Client: The target is an Xre family transcriptional regulator from Chitinophaga: MAVGNVRNQAYIDAFGKHVKQLRNAKKLSRETVAAYAEIEVMQVYRIETGKINTTISTLLALSKALEVAPHELLNFKF

The starting nanobody, numbered sequentially, is: EVQLQASGGGFVQPGGSLRLSCAASGYTANFPRVGWFRQAPGKEREFVSAIVGLDEEKTYYADSVKGRFTISRDNSKNTVYLQMNSLRAEDTATYYCAPLRPGADPSSLSAVLYWGQGTQVTVSS

A model of the two together, with the target as the first chain:
Amino acid sequence: MAVGNVRNQAYIDAFGKHVKQLRNAKKLSRETVAAYAEIEVMQVYRIETGKINTTISTLLALSKALEVAPHELLNFKF
Amino acid sequence: EVQLQASGGGFVQPGGSLRLSCAASGYTANFPRVGWFRQAPGKEREFVSAIVGLDEEKTYYADSVKGRFTISRDNSKNTVYLQMNSLRAEDTATYYCAPLRPGADPSSLSAVLYWGQGTQVTVSS
Repeated sequence: MAVGNVRNQAYIDAFGKHVKQLRNAKKLSRETVAAYAEIEVMQVYRIETGKINTTISTLLALSKALEVAPHELLNFKF
Repeated sequence: EVQLQASGGGFVQPGGSLRLSCAASGYTANFPRVGWFRQAPGKEREFVSAIVGLDEEKTYYADSVKGRFTISRDNSKNTVYLQMNSLRAEDTATYYCAPLRPGADPSSLSAVLYWGQGTQVTVSS
């Protein structure tokens, strides 16, 4: 009945790099993004460096903090 | 938790000027959306002005302050200013600055992410 926990570290790393690129393009600090997304600054760092396999809800919060549509967070080549 | 703190209040005669400052204490946060609000004794907090964007900035003003107040930003200091000219007795209030939620109406109190300490502006003869 239960399936295994799906994890792809290369994709997590690519996602984190994309989040960092979007944040830098907007000239926002990690502290600002964390405040807007209502998450810890360390969590933003872990997301950007591929330390965490984040959730869809966190993706939405990041998209609001970065003022991009949620699909833009997945708009990277893999 | 990071708060934006307002400073620069004081006593001034009608027709005078003051410049208020808004900065994050102890953090490097650079909020793209910052609003000024004020509260006179016994009254509700009300919108005064907002600045949206770091590079291509849009500014918003309550009708009661248009032409007299100017909001601006110094990105090198991560500081937002409210230049208040032609002050009137009805401008007497505690002034607050606050970061505003992305996507929210910048003139709405519901846009405020969180409140910090305010600065008192008193306009009297």

Consultant: Every structure and binding outcome here is a computed prediction, not a measurement.

Client: Categorise A to Q at position 29 in CDR1: affinity-enhancing, reducing or neutral?

Consultant: Strongly affinity-reducing, by prediction. The binder's A29 only grazes target S29, E31 and T32. With glutamine no reliable complex emerges, perhaps because there is too little room for a long side chain.

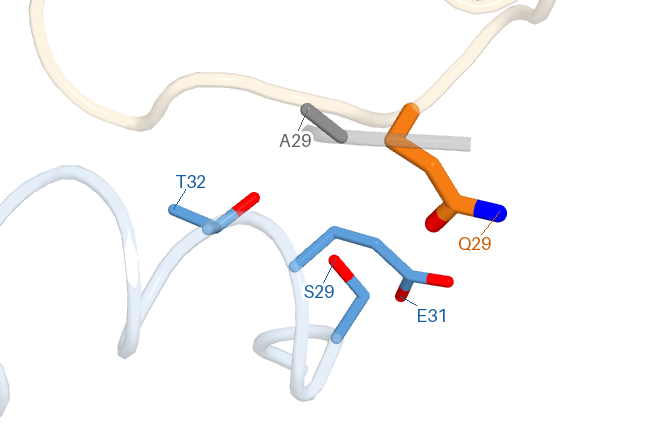
A to Q at position 29 near target S29, E31 and T32, overlaid on the earlier pose, with the old side chain gray, the new orange and target residues blue. Only one of the repeated predictions is pictured each time, with dashes for its possible hydrogen bonds; a bond that most other predictions lack is treated as absent in the text.

Client: Is P to F at position 102 in CDR3 harmful or helpful?

Consultant: Harmful, the predictions suggest. Proline rests against target Y36 and E67, whereas the phenylalanine variant has no dependable pose. The ring may be too bulky here.

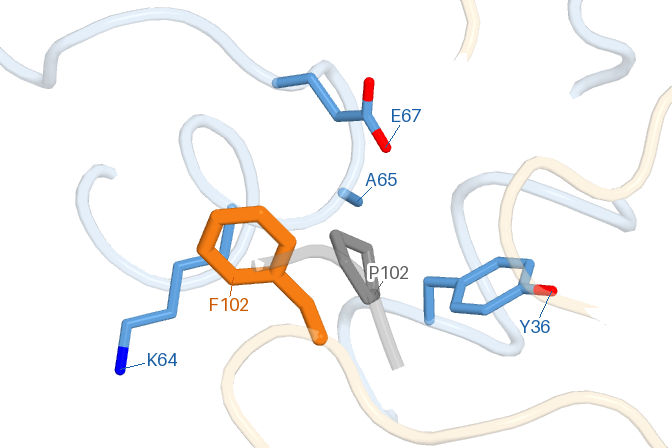
P to F at position 102, with target Y36, K64, A65 and E67.

Client: Is this binder improved by T to K at position 28 in CDR1?

Consultant: It appears so; predicted binding improves. The backbone hydrogen bond to target S29 stays, while threonine's hydrogen bond to target E31 gives way to packing. A positive charge near that glutamate may help, though no salt bridge appears. This becomes the running best.

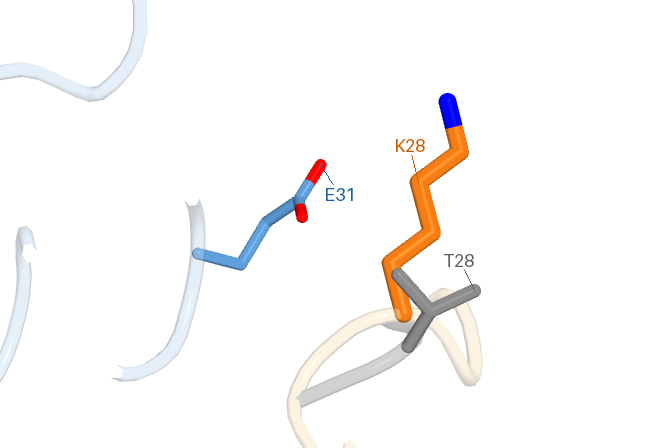
T to K at position 28, with target E31.

Client: I'm considering ordering D to Y at position 55 in CDR2. Does it bind better or worse than the running best?

Consultant: Worse; predicted binding drops. Aspartate both touches target K27 and forms a salt bridge with it. Tyrosine only touches it, so the charge pairing probably matters.

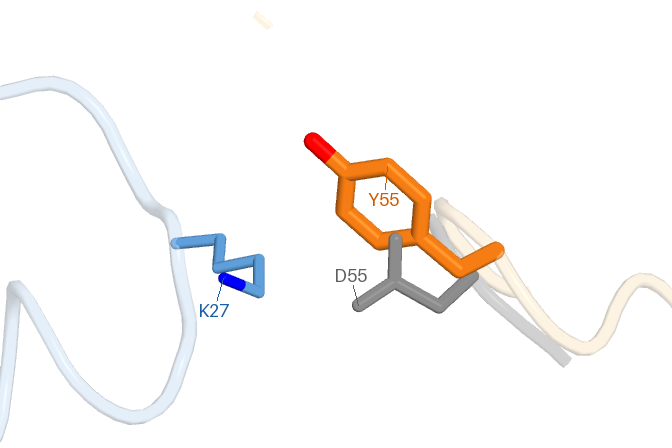
D to Y at position 55, with target K27.

Client: Do L to S at position 54 and L to A at position 113 together strengthen or weaken the complex?

Consultant: They greatly weaken the predicted complex, leaving no trustworthy pose. L54 in CDR2 lies against target K27, and L113 in CDR3 against target A35 and Y36. Both swaps remove hydrophobic surface, a plausible cause, but their effects can't be separated.

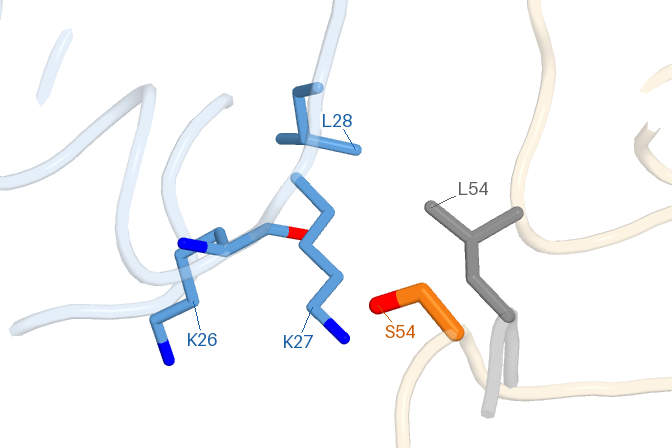
L to S at position 54, overlaid on the earlier pose, with target K26, K27 and L28.

Client: Evaluate A to S at position 29 against the running best.

Consultant: It is predicted to outperform it. Where alanine made glancing contact, serine nestles against target S29 and hydrogen-bonds to that residue's backbone and to target T32. A small hydroxyl group seems to suit a spot where glutamine does not.

The interface also shifts. Binder V2 gains contact with target E31 and A35, and binder Y27 with target S29. Binder K28 loses its contacts, and N30 its bond to the target's K27 backbone. Serine joins K28 in the running best.

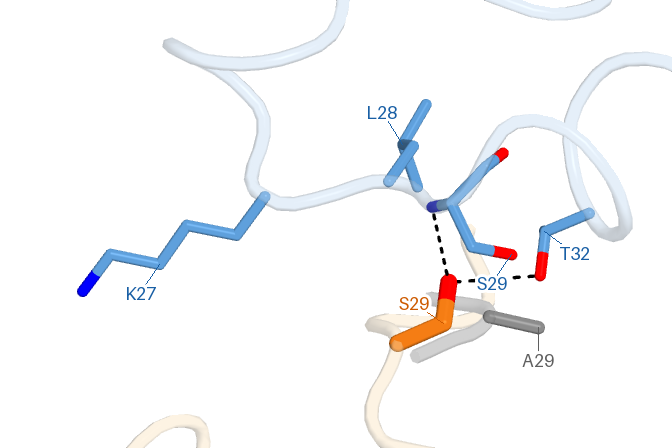
A to S at position 29, with the old binder overlaid on the new pose beside target K27, L28, S29 and T32.

Client: How would you categorise Y to F at position 114 in CDR3?

Consultant: Affinity-reducing, as modelled. Tyrosine leans on target A35, while phenylalanine makes no lasting contact. The hydroxyl is the only difference, yet it has no modelled hydrogen bond to the target, so its role is unclear.

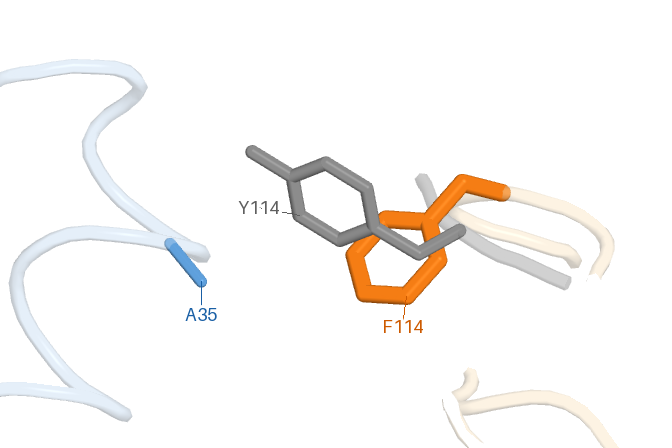
Y to F at position 114, with target A35.

Client: Is P to Y at position 32 in CDR1, with L to N at position 54, harmful or helpful?

Consultant: Harmful, going by the prediction. Tyrosine keeps proline's contacts with target L28, Y36 and E67, adding hydrogen bonds to target Y36 and the A65 backbone. Asparagine keeps the backbone bond to target E67 and trades leucine's packing against target K26 for a bond to its backbone.

Binder N30 gains contacts too, but binder S29 loses its bond to the target backbone, and V2 and Y27 each lose a contact. Extra hydrogen bonds may not repay a disturbed fit.

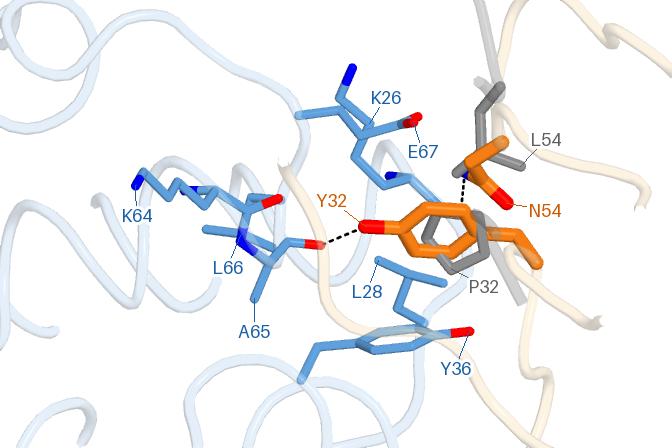
P to Y at position 32 and L to N at position 54, with target K26, L28, Y36, A65 and E67.

Client: Is the binder improved by Y to E at position 27 in CDR1, plus P to V at position 102?

Consultant: It appears so in the predictions, and both swaps enter the running best. Glutamate keeps tyrosine's contact with target S29 but not with target E31. Valine, compact unlike phenylalanine, touches target Y36 and K64 just as proline now does. Binder V2 leaves target A35. These contacts don't explain the gain, and neither swap can take the credit alone.

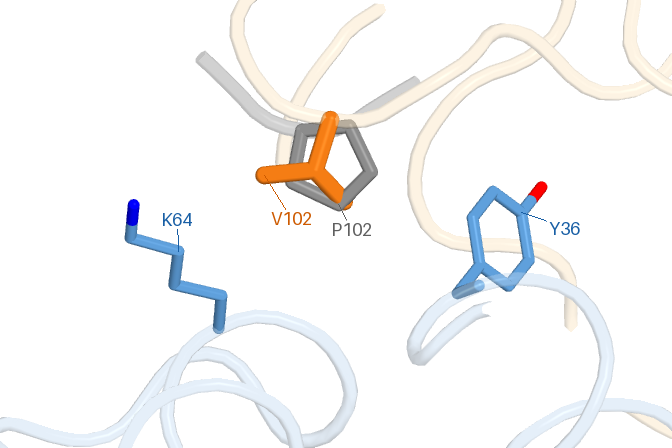
P to V at position 102, with target Y36 and K64.

Client: If I order F to G at position 31 in CDR1, should I expect better or worse binding?

Consultant: Far worse, by prediction. Phenylalanine presses against the target helix at T32 and Y36; glycine merely brushes these and target L28. Binder K28 and N30 pick up contacts, but binder E27 and S29 lose theirs with target S29. Having no side chain probably leaves a gap and loosens the loop.

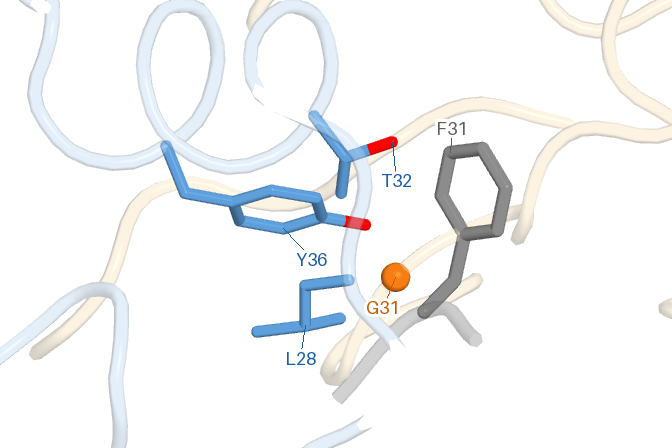
F to G at position 31, with target L28, T32 and Y36.

Client: Do L to R at position 100 and Y to K at position 114, both in CDR3, strengthen or weaken the complex?

Consultant: They weaken it sharply in the model. Arginine, like leucine, hardly reaches target Y36. Lysine loses tyrosine's contact with target A35, which binder V2 regains. Such small contact changes don't account for the drop; the added charges might unsettle the loop.

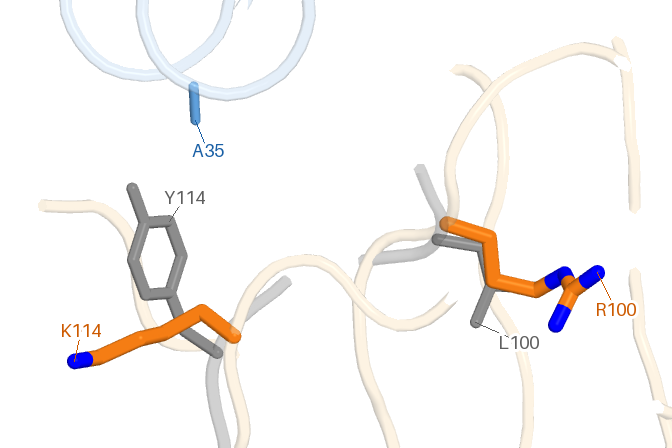
L to R at position 100 and Y to K at position 114, with target A35.

Client: Evaluate L to K at position 113 against the running best.

Consultant: It is predicted to underperform badly. Leucine sits against target Y36 and E38, and with lysine no convincing pose emerges. Despite the nearby glutamate, this position seems to need a hydrophobic side chain, which also fits the earlier alanine-containing variant.

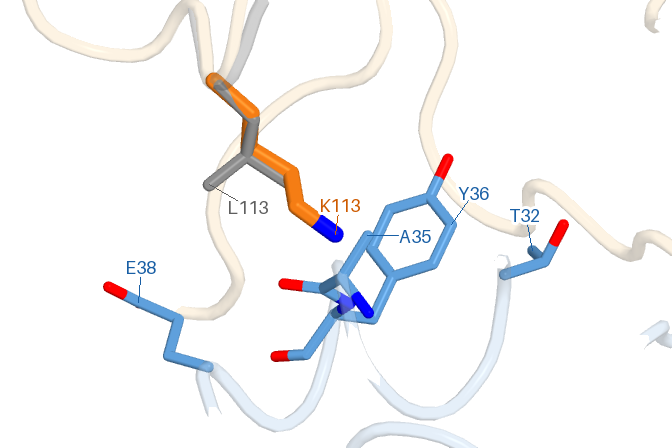
L to K at position 113, overlaid on the earlier pose, with target T32, A35, Y36 and E38.

Client: Categorise P to S at position 32 combined with D to Q at position 55.

Consultant: Strongly affinity-reducing, as computed. Serine replaces proline's packing against target L28, Y36 and E67 with a backbone hydrogen bond to Y36. Glutamine gives up aspartate's salt bridge, which now goes to target K26. Binder E27, L54 and P99 also lose contacts. Either the lost packing or the lost charge could be responsible.

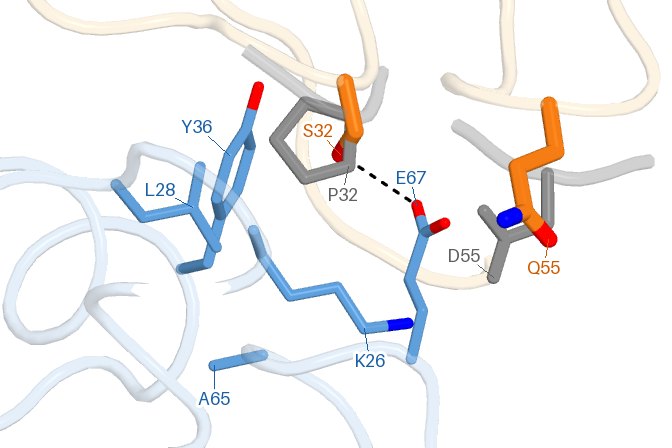
P to S at position 32 and D to Q at position 55, with target K26, L28, Y36 and E67.

Client: Is F to L at position 31, with Y to S at position 114, harmful or helpful?

Consultant: Neither, apparently; predicted binding is about the same, so the running best stands. Leucine loses phenylalanine's contact with target T32 and only skims target Y36, while serine leaves target A35. Binder V2 reaches A35, and L54 replaces P32 in resting against target E67, which may compensate. So neither aromatic ring seems indispensable, and losing the A35 contact can't by itself explain the earlier drops involving position 114.

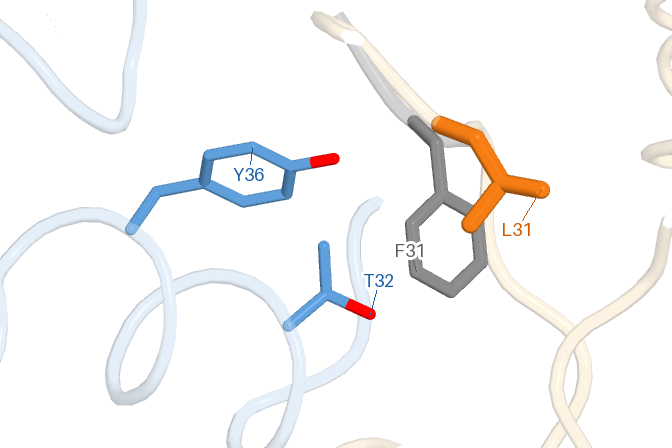
F to L at position 31, with target T32 and Y36.

Client: Is the binder improved by P to Y at position 32 plus R to Y at position 33, both in CDR1?

Consultant: It appears not; predicted binding worsens greatly. Y32 keeps proline's contacts, reaches target T32 and hydrogen-bonds to target Y36 and the A65 backbone. Y33 preserves arginine's packing and backbone bond with target Y36. Binder L54 gains contacts, but E27 loses its own and N30 loses its bonds to the target backbone at K26 and K27. The added bulk may displace CDR1.

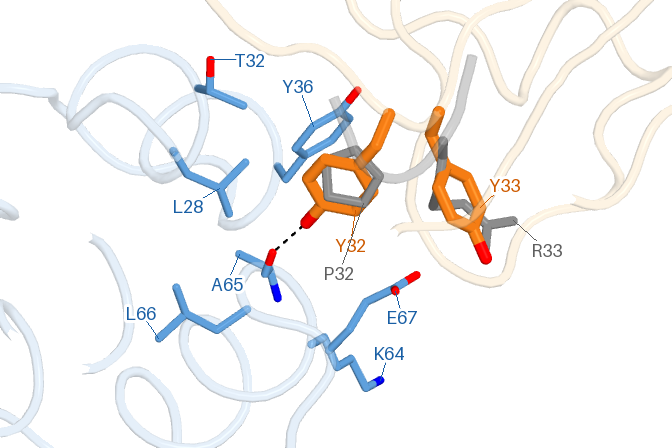
P to Y at position 32 and R to Y at position 33, with target L28, T32, Y36, A65 and E67.

Client: I'm weighing an order for S to G at position 29 with N to G at position 30. Better or worse than the running best?

Consultant: Far worse; predicted binding falls steeply. G29 loses serine's hydrogen bonds to target S29 and T32. G30 keeps the backbone pairing with target K27 and adds a bond to target T32, but loses asparagine's bond to the target's K26 backbone. Binder E27, F31 and P32 shed contacts, while L54 gains one. Adjacent glycines probably remove polar anchors and make CDR1 too flexible.

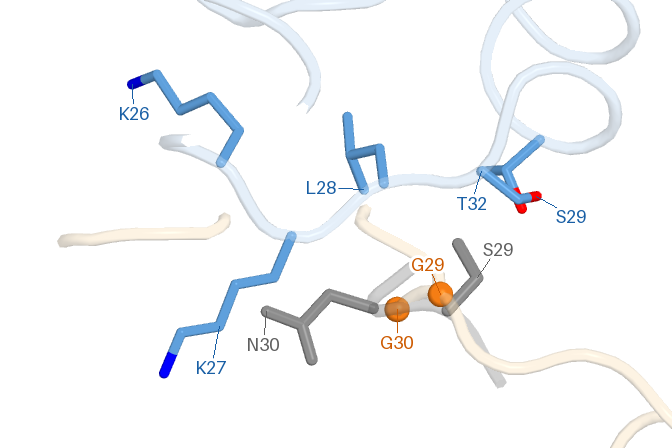
S to G at position 29 and N to G at position 30, with target K26, K27, L28, S29 and T32.

Client: Which design is best overall?

Consultant: The one carrying E27, K28, S29 and V102, which has a confidently modelled interface and is predicted to bind far better than the start: EVQLQASGGGFVQPGGSLRLSCAASGEKSNFPRVGWFRQAPGKEREFVSAIVGLDEEKTYYADSVKGRFTISRDNSKNTVYLQMNSLRAEDTATYYCAPLRVGADPSSLSAVLYWGQGTQVTVSS

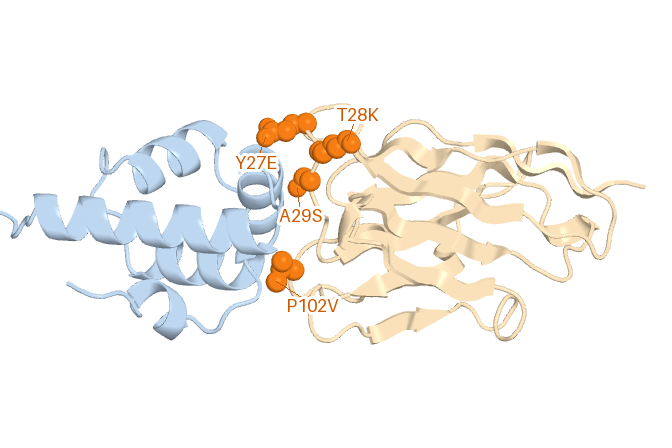
The final complex, target pale blue and binder pale orange, with side chains that differ from the start as orange spheres.

Client: What does this target want from a binder?

Consultant: The predictions favor hydrogen bonds along the target's K26 to T32 stretch, supplied by a small serine at binder position 29 and asparagine at 30. Around target Y36, they favor hydrophobic side chains on the binder: phenylalanine or perhaps leucine at 31, proline at 32, compact valine at 102 and leucine at 113.

At the edges, binder L54 and the negatively charged D55 meet target K26, and binder R101 forms a salt bridge with target E38, though no variant tests that pairing. Binder K28 is favored when introduced but ends without a steady contact, and E27 is supported only together with V102.

The predictions argue against glutamine at binder position 29, glycine at 31, tyrosine at 55, phenylalanine at 102 or 114, and lysine at 113. Paired swaps also caution against replacing P32, putting glycines at 29 and 30, or adding positive charges at 100 and 114.